# A minibinder for the Advenella CsbD-like domain-containing protein

Target sequence: MNPDDTDARWEQLKGAVKERWGDLSDDDFTEIDGDAQRLCGILQEKYGRTRAEAEQEVDNFWTQHSLQ

Starting binder sequence: SELEFAQEIVAELKAAREEFRKERDEGKISEEELYKRFKKNVEKLLKKVENRPISEELREKLKSILYFSLKIMAPPNQ

The two are predicted to dock like this:
């Protein structure tokens, strides 16, 4: 697996992402387009996270759902 | 056990991310240089995952976690 394979994994988790961060719109998901850094940016804007907080939340989410 | 191995990999990755963020906040070293150091740490973990006799399912899960951290911590592109 390489960094580019995470895009396919991201699409599989879209429903879980919407459940975890309920304020994300379908337009937000189009903008994110599988880019984890764009998700971090949106969390900073919509949820008032610092960069580090957003990174930690997204990393934790990915780890939890990857090991399930 | 495979569970203990997975927990060790995740813990080592979390420690590497915490150190990266701490040094980034201090601002004494460029993010590009910090990322190179972080990437070397992740590559070390990837070798552990490749060399350990674990199920292919677990191996792919751990690799996904490690590669995702590289994406998150990468410096923004120009």
């Amino acid at each position: 697996m390489n960094p580019d394979d995470t895009d396919a994994r991201w699409e599989q988790l879209k429903g879980a992402v919407k459940e975890r961060w309920g304020d994300l719109s379908d337009d937000d998901f189009t903008e994110i387009d599988g880019d984890a850094q764009r998700l971090c940016g949106i969390l900073q804007e919509k949820y008032g996270r610092t960069r580090a907080e957003a990174e930690q939340e997204v990393d934790n989410f990915w780890t939890q759902h990857s090991l399930q | 056990s495979e569970l203990e191995f997975a927990q060790e990999i995740v813990a080592e990755l979390k420690a590497a991310r915490e150190e990266f963020r701490k040094e980034r906040d201090e601002g004494k070293i460029s993010e590009e240089e910090l990322y190179k150091r972080f990437k070397k740490n992740v590559e070390k973990l990837l070798k552990k995952v490749e060399n350990r006799p674990i199920s292919e399912e677990l191996r792919e899960k751990l690799k996904s976690i490690l590669y995702f951290s590289l994406k998150i911590m990468a410096p923004p592109n120009q």

All structures and binding effects were computed, not measured.

## Helix 3 and the target's chain ends

The first variant combined K61F, Y67I and P76K. In the starting binder, K61 lay against target S66 and L67, Y67 covered target M1, N2 and P3, and loop residue P76 grazed target Q37 and R51. The substitutions were predicted to compromise affinity severely. No reliable bound structure emerged to show which was responsible, and the starting design remained the parent sequence.

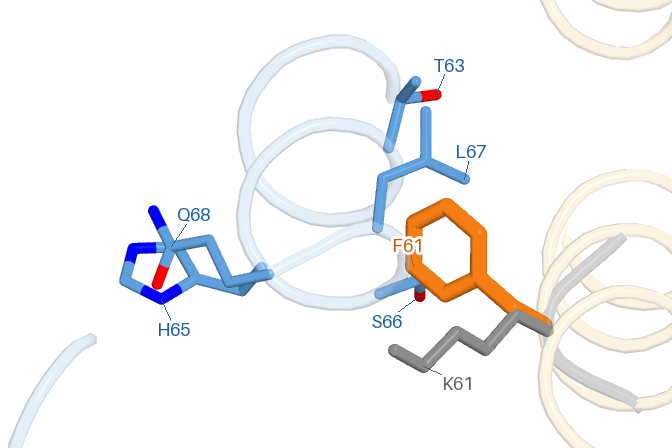
Binder K61F overlaid on the parent's pose near target S66 and L67, with the old side chain gray, the new one orange and target residues blue. Here and below, any dashes link polar atoms that lie close in one sampled model; the text follows the consensus of the predictions, so the two can differ.

K14A, K61V and P75H changed the same lysine and two binder residues with only glancing contacts, K14 near target N60 and P75 near target Q37. Predicted affinity was far lower than for the parent sequence, and the binder could not be placed with confidence. Both variants so far had replaced K61, which made it a suspect without isolating it.

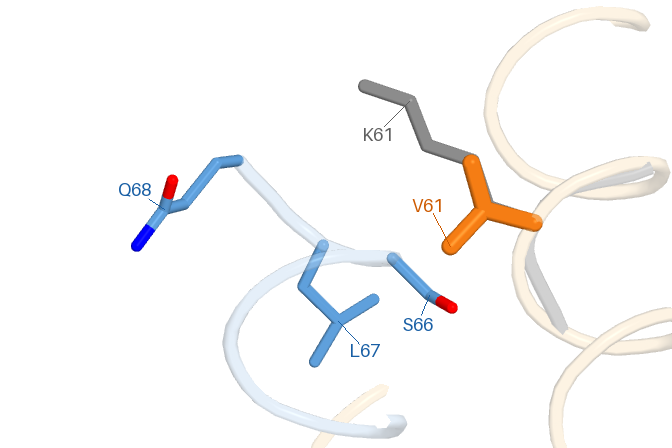
Binder K61V overlaid on the parent's pose beside target S66, L67 and Q68.

I65L altered a helix 3 residue that rested on target T63, S66 and L67. The variant was dropped, as it was predicted to bind worse. Leucine kept only the T63 contact, and neighbouring binder S64 lost its hydrogen bonds to target W62. Since the two side chains differ only in branching, shape probably mattered here as well as hydrophobicity.

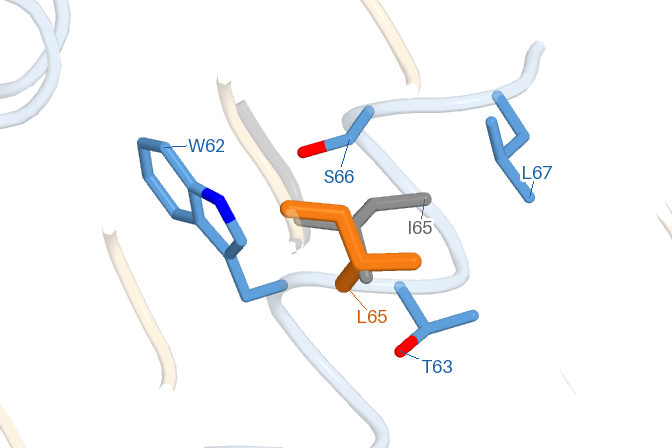
Binder I65L with target W62, T63, S66 and L67.

## The central patch and positions outside the interface

R52E reversed the charge of a binder loop residue that had no consistent contact with the target. The substitution was predicted to leave affinity about the same and was not carried forward. Glutamate found no partner either, which likely explained the indifference.

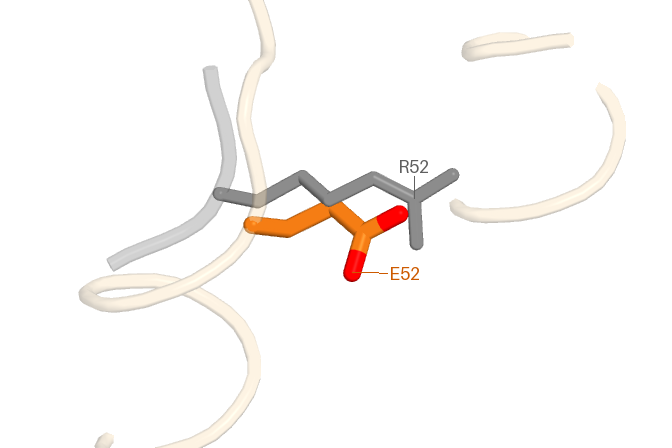
Binder R52E, with no target residue close enough to draw.

R17S, R24E and I72E came together. Binder R17 and R24, on helix 1, formed salt bridges with target D59 and E55 respectively, while I72 on helix 3 sat among target A36, E55, V58 and D59. Computed affinity fell far below that of the parent sequence, with no dependable pose. Removing both bridges while bringing glutamates toward an acidic surface plausibly turned attraction into repulsion.

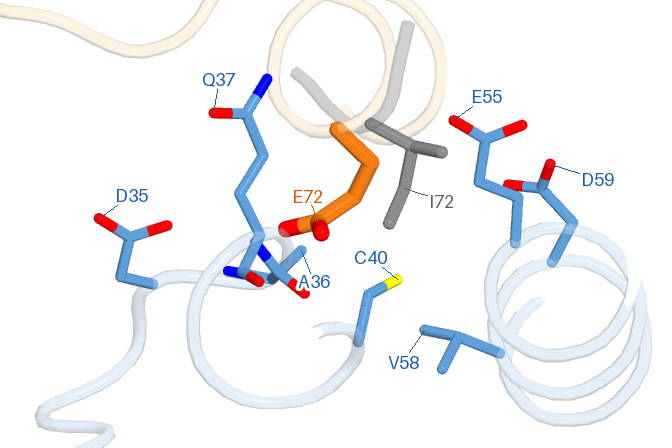
Binder I72E overlaid on the parent's pose among target A36, E55, V58 and D59.

N41D changed a residue of binder helix 2 that made no lasting target contact. The prediction showed no real gain or loss, and the parent sequence stayed. Aspartate did not engage the target either, so its charge presumably had little to act on.

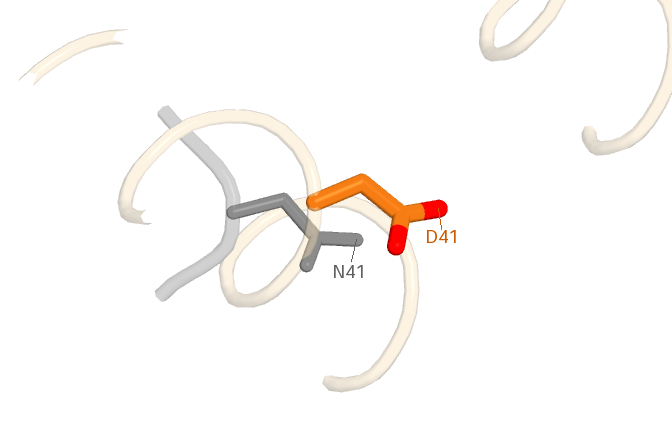
Binder N41D, with no target residue within drawing distance.

F68L replaced the helix 3 ring that nestled against target T6, A36, V58 and W62. The substitution was predicted to spare affinity, though it was not adopted. Leucine touched target W10 and W62, binder I65 gained contact with W62, and binder R21 lost its packing against target E55. A smaller hydrophobic residue could apparently settle into a comparable fit.

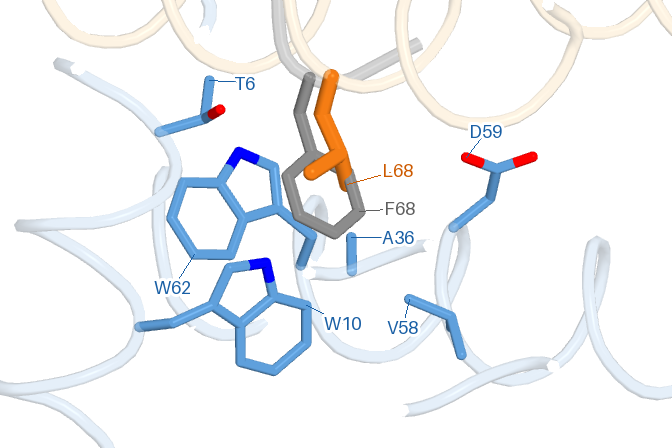
Binder F68L among target T6, W10, A36, V58 and W62.

## The end of helix 3

S69R put a long, charged side chain in place of a binder serine that only brushed target D59. Predicted affinity was far lower than for the parent sequence, and no convincing complex formed. Although arginine might seem a natural partner for aspartate, there was probably too little room for it between the helices.

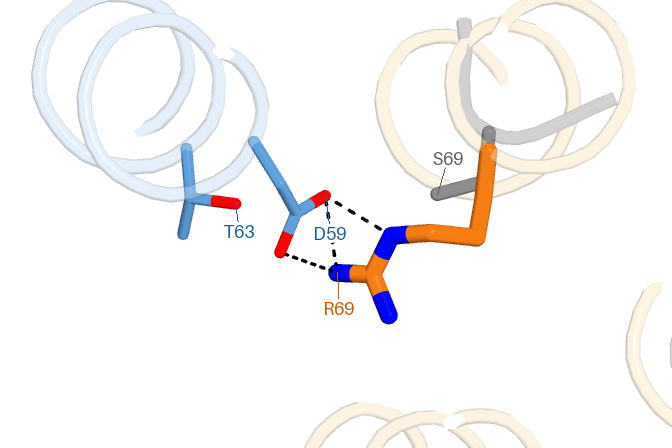
Binder S69R near target D59 and T63.

The next variant carried R24D, K61V and K71T. Binder R24 bridged to target E55 and lay along target R51, and K61 met target S66 and L67. Binder K71 made a salt bridge with target D7, a hydrogen bond to T6 and a backbone hydrogen bond to Q37. The variant was discarded, with much worse predicted binding. Its placement was uncertain, but stripping positive charges from a binder facing acidic partners was a plausible cause.

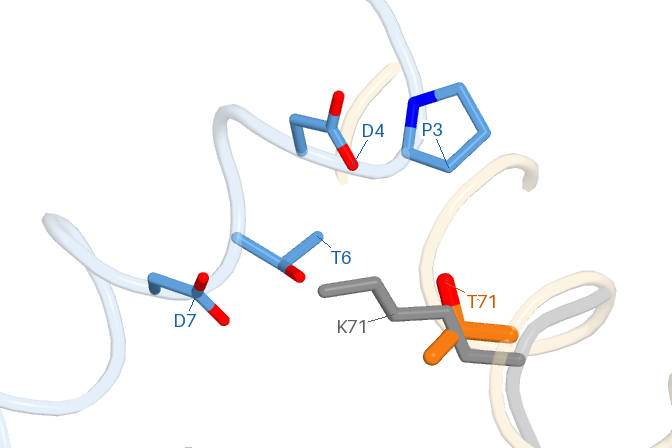
Binder K71T overlaid on the parent's pose near target P3, D4, T6 and D7.

M73E replaced a binder methionine at the fringe of target E55 and D59. The substitution was predicted to compromise affinity. The new carboxylate sat close to both acids, suggesting repulsion. Binder R21 also lost contact with target A52 and Q56, as did binder I72 with target D59.

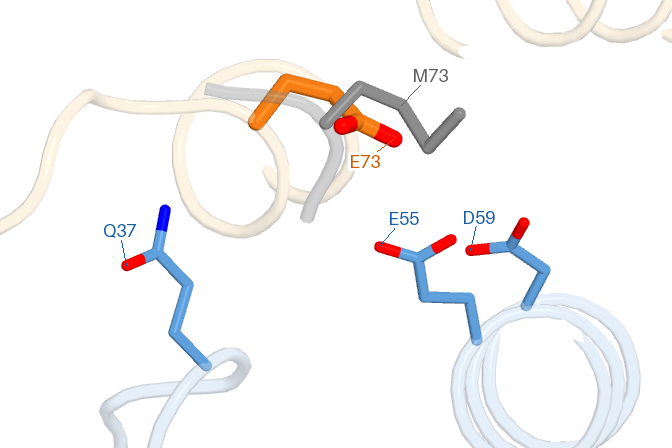
Binder M73E beside target Q37, E55 and D59.

K71P changed only the binder lysine that linked to target T6, D7 and Q37. Modelled affinity was lower than for the parent sequence. Proline preserved the backbone hydrogen bond to Q37 but lost the bond to T6 and the bridge to D7, implying that the lysine side chain contributed. Proline's poor fit in helices may have added to the cost.

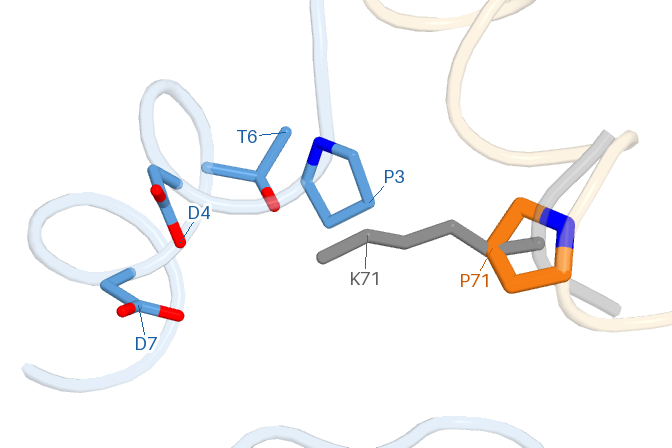
Binder K71P near target P3, D4, T6 and D7.

## Facing the target helix from A52 to N60

R21L replaced a helix 1 arginine that lay across target A52, E55 and Q56 and formed salt bridges with E55 and D59. The variant was a keeper: it was predicted to bind far better and became the parent sequence. Leucine itself touched only A52, but binder R17 gained a hydrogen bond to target N60, and binder F68 gained contacts with target W10 and D59. The compact, nonpolar side chain probably let the wider interface seat better, outweighing the lost bridges. Exposed salt bridges often yield little net energy because their charges are already well solvated by water.

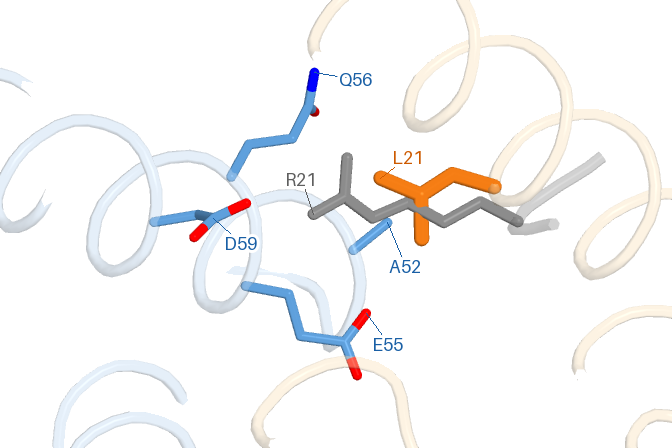
Binder R21L with target A52, E55, Q56 and D59.

K14Q, S69T and I72L were then made together. In the new parent sequence, K14 skimmed target N60 and S69 hydrogen-bonded to target D59. Binder I72 contacted target C40, E55, V58 and D59, with a backbone hydrogen bond to Q37. The substitutions were predicted to boost affinity, and all three were carried forward.

Binder T69 kept the hydrogen bond and added packing against D59. L72 exchanged target C40 for A36 and Q37 while retaining the other contacts, and Q14 remained marginal. A snugger fit at binder positions 69 and 72 was the likeliest explanation, though no substitution was tested alone.

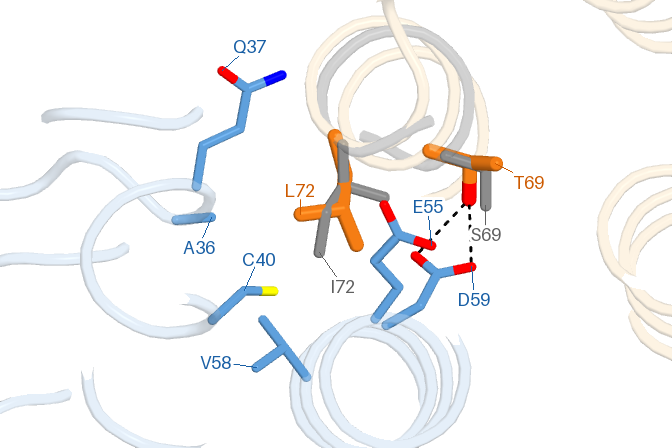
Binder I72L and S69T with target A36, Q37, C40, E55, V58 and D59.

## Helices 1 and 3 and the interface rim

L21Q, K61P and Y67F altered the binder's contact with target A52, its contact with target S66 and L67, and a tyrosine that by now had no stable partner. Predicted affinity was far below that of the parent sequence, and no trustworthy pose was found. Proline may have distorted helix 3, and polar glutamine may have suited A52 less well than leucine.

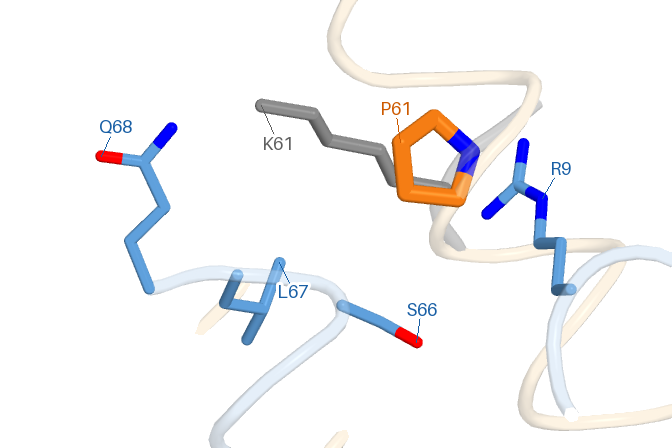
Binder K61P overlaid on the parent's pose near target R9, S66, L67 and Q68.

R17L, L58Y and I65T followed. Binder R17 lay against target Q56, bridged to D59 and hydrogen-bonded to N60. Binder L58 just reached target L67, and I65 rested on target T63, S66 and L67. The variant was dropped, as it was expected to bind far worse. Its bound arrangement was unresolved, but leucine could not supply arginine's polar bonds, and threonine offered less nonpolar surface at a position already sensitive to shape.

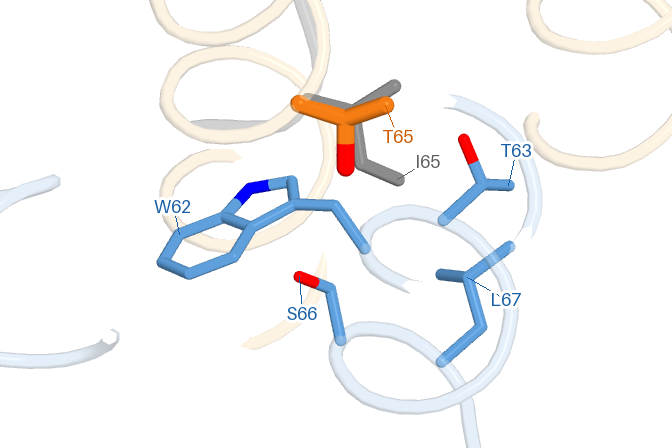
Binder I65T overlaid on the parent's pose beside target W62, T63, S66 and L67.

Another variant combined L21R, E60S and M73F. Binder L21 touched target A52, E60 had no regular partner, and M73 now leaned on target E55. The substitutions were predicted to weaken binding greatly. The restored arginine only grazed target A52, E55 and Q56, S60 scarcely reached target D5, and F73 kept the E55 contact.

Elsewhere, binder L72 gained target C40, but R17 lost target Q56, F68 lost target W10, and S64 lost its backbone hydrogen bond to target W62. The W10 contact had arrived with R21L, so its loss hinted at the reversion as a cause without clearing the other substitutions.

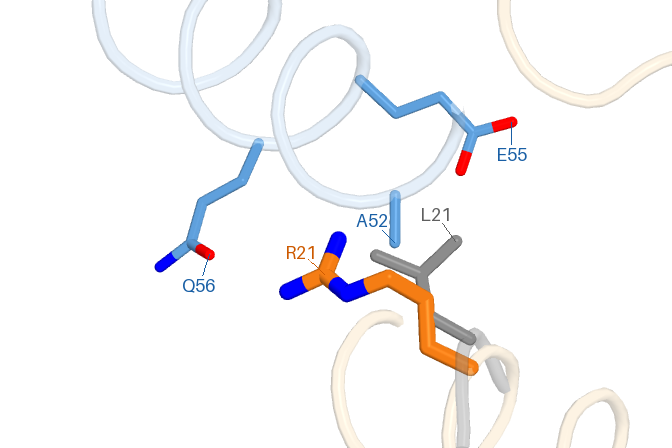
Binder L21R near target A52, E55 and Q56.

K63F, T69D and P76Y were tried together. Binder K63 no longer had a steady contact, T69 hydrogen-bonded to and lay against target D59, and P76 brushed target R51. Computed affinity was much lower than for the parent sequence. F63 reached target M1 and Y76 met target Q37, but D69 placed a negative charge beside D59. Binder R17 also lost target Q56 and N60, and L21 lost target A52. Repulsion at the centre probably outweighed the added contacts at the rim.

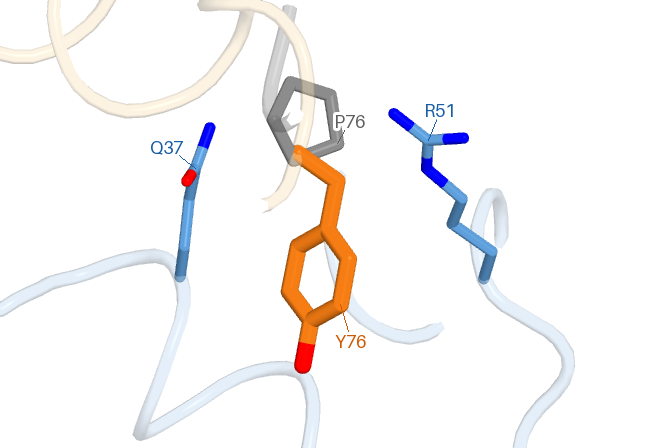
Binder P76Y with target Q37 and R51.

K63Q changed that unengaged binder lysine on its own. It brought no clear predicted gain or loss and was not retained. Glutamine made only faint contact with target M1, consistent with a position that contributed little.

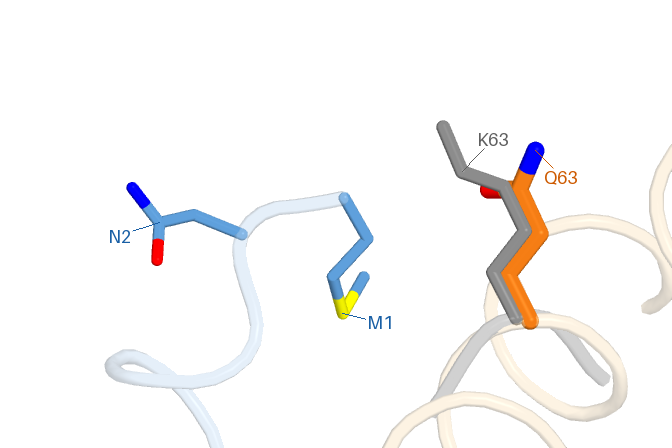
Binder K63Q near target M1 and N2.

R17A, E60S and Y67K shortened the binder arginine that engaged target Q56, D59 and N60 and changed two residues without persistent contacts. The variant was set aside, with far weaker predicted binding and no well-defined pose. Loss of R17 was the most likely cause, although that arginine was never replaced on its own.

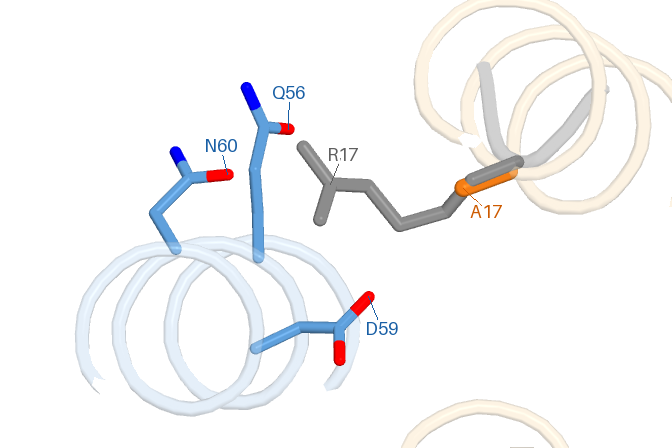
Binder R17A overlaid on the parent's pose beside target Q56, D59 and N60.

## The whole interface

The best design carried K14Q, R21L, S69T and I72L, and was predicted to bind far better than the starting binder.

Final binder sequence: SELEFAQEIVAELQAAREEFLKERDEGKISEEELYKRFKKNVEKLLKKVENRPISEELREKLKSILYFTLKLMAPPNQ

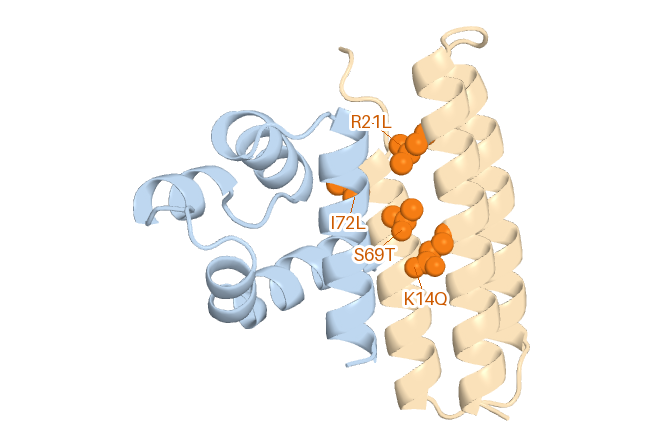
The final complex, with the target pale blue, the binder pale orange and the side chains changed by K14Q, R21L, S69T and I72L as orange spheres.

The predictions favored a hydrophobic stripe along binder helix 3: I65 against target T63, S66 and L67, F68 in the patch around target W10 and W62, and L72 against target A36 and V58. Position 65 preferred isoleucine to leucine, whereas position 68 tolerated leucine in the starting design. On helix 1, leucine at position 21, facing target A52, was strongly preferred to arginine despite the salt bridges it gave up.

Around that stripe, the favored designs met the target's acids with matching polar groups: binder R17 at target D59, R24 at target E55, K71 at target D7, and a small hydroxyl-bearing residue at position 69, also facing D59. They retained binder E31 at target R51, S64 at target W62 and K61 at target S66 and L67. The case for R17, R24 and K61 rested on combined substitutions, and E31 and S64 were never varied.

The predictions argued against acidic residues facing target E55 and D59, a bulky side chain at binder position 69, and proline within helix 3. Single polar substitutions at binder positions 41, 52 and 63 made little predicted difference.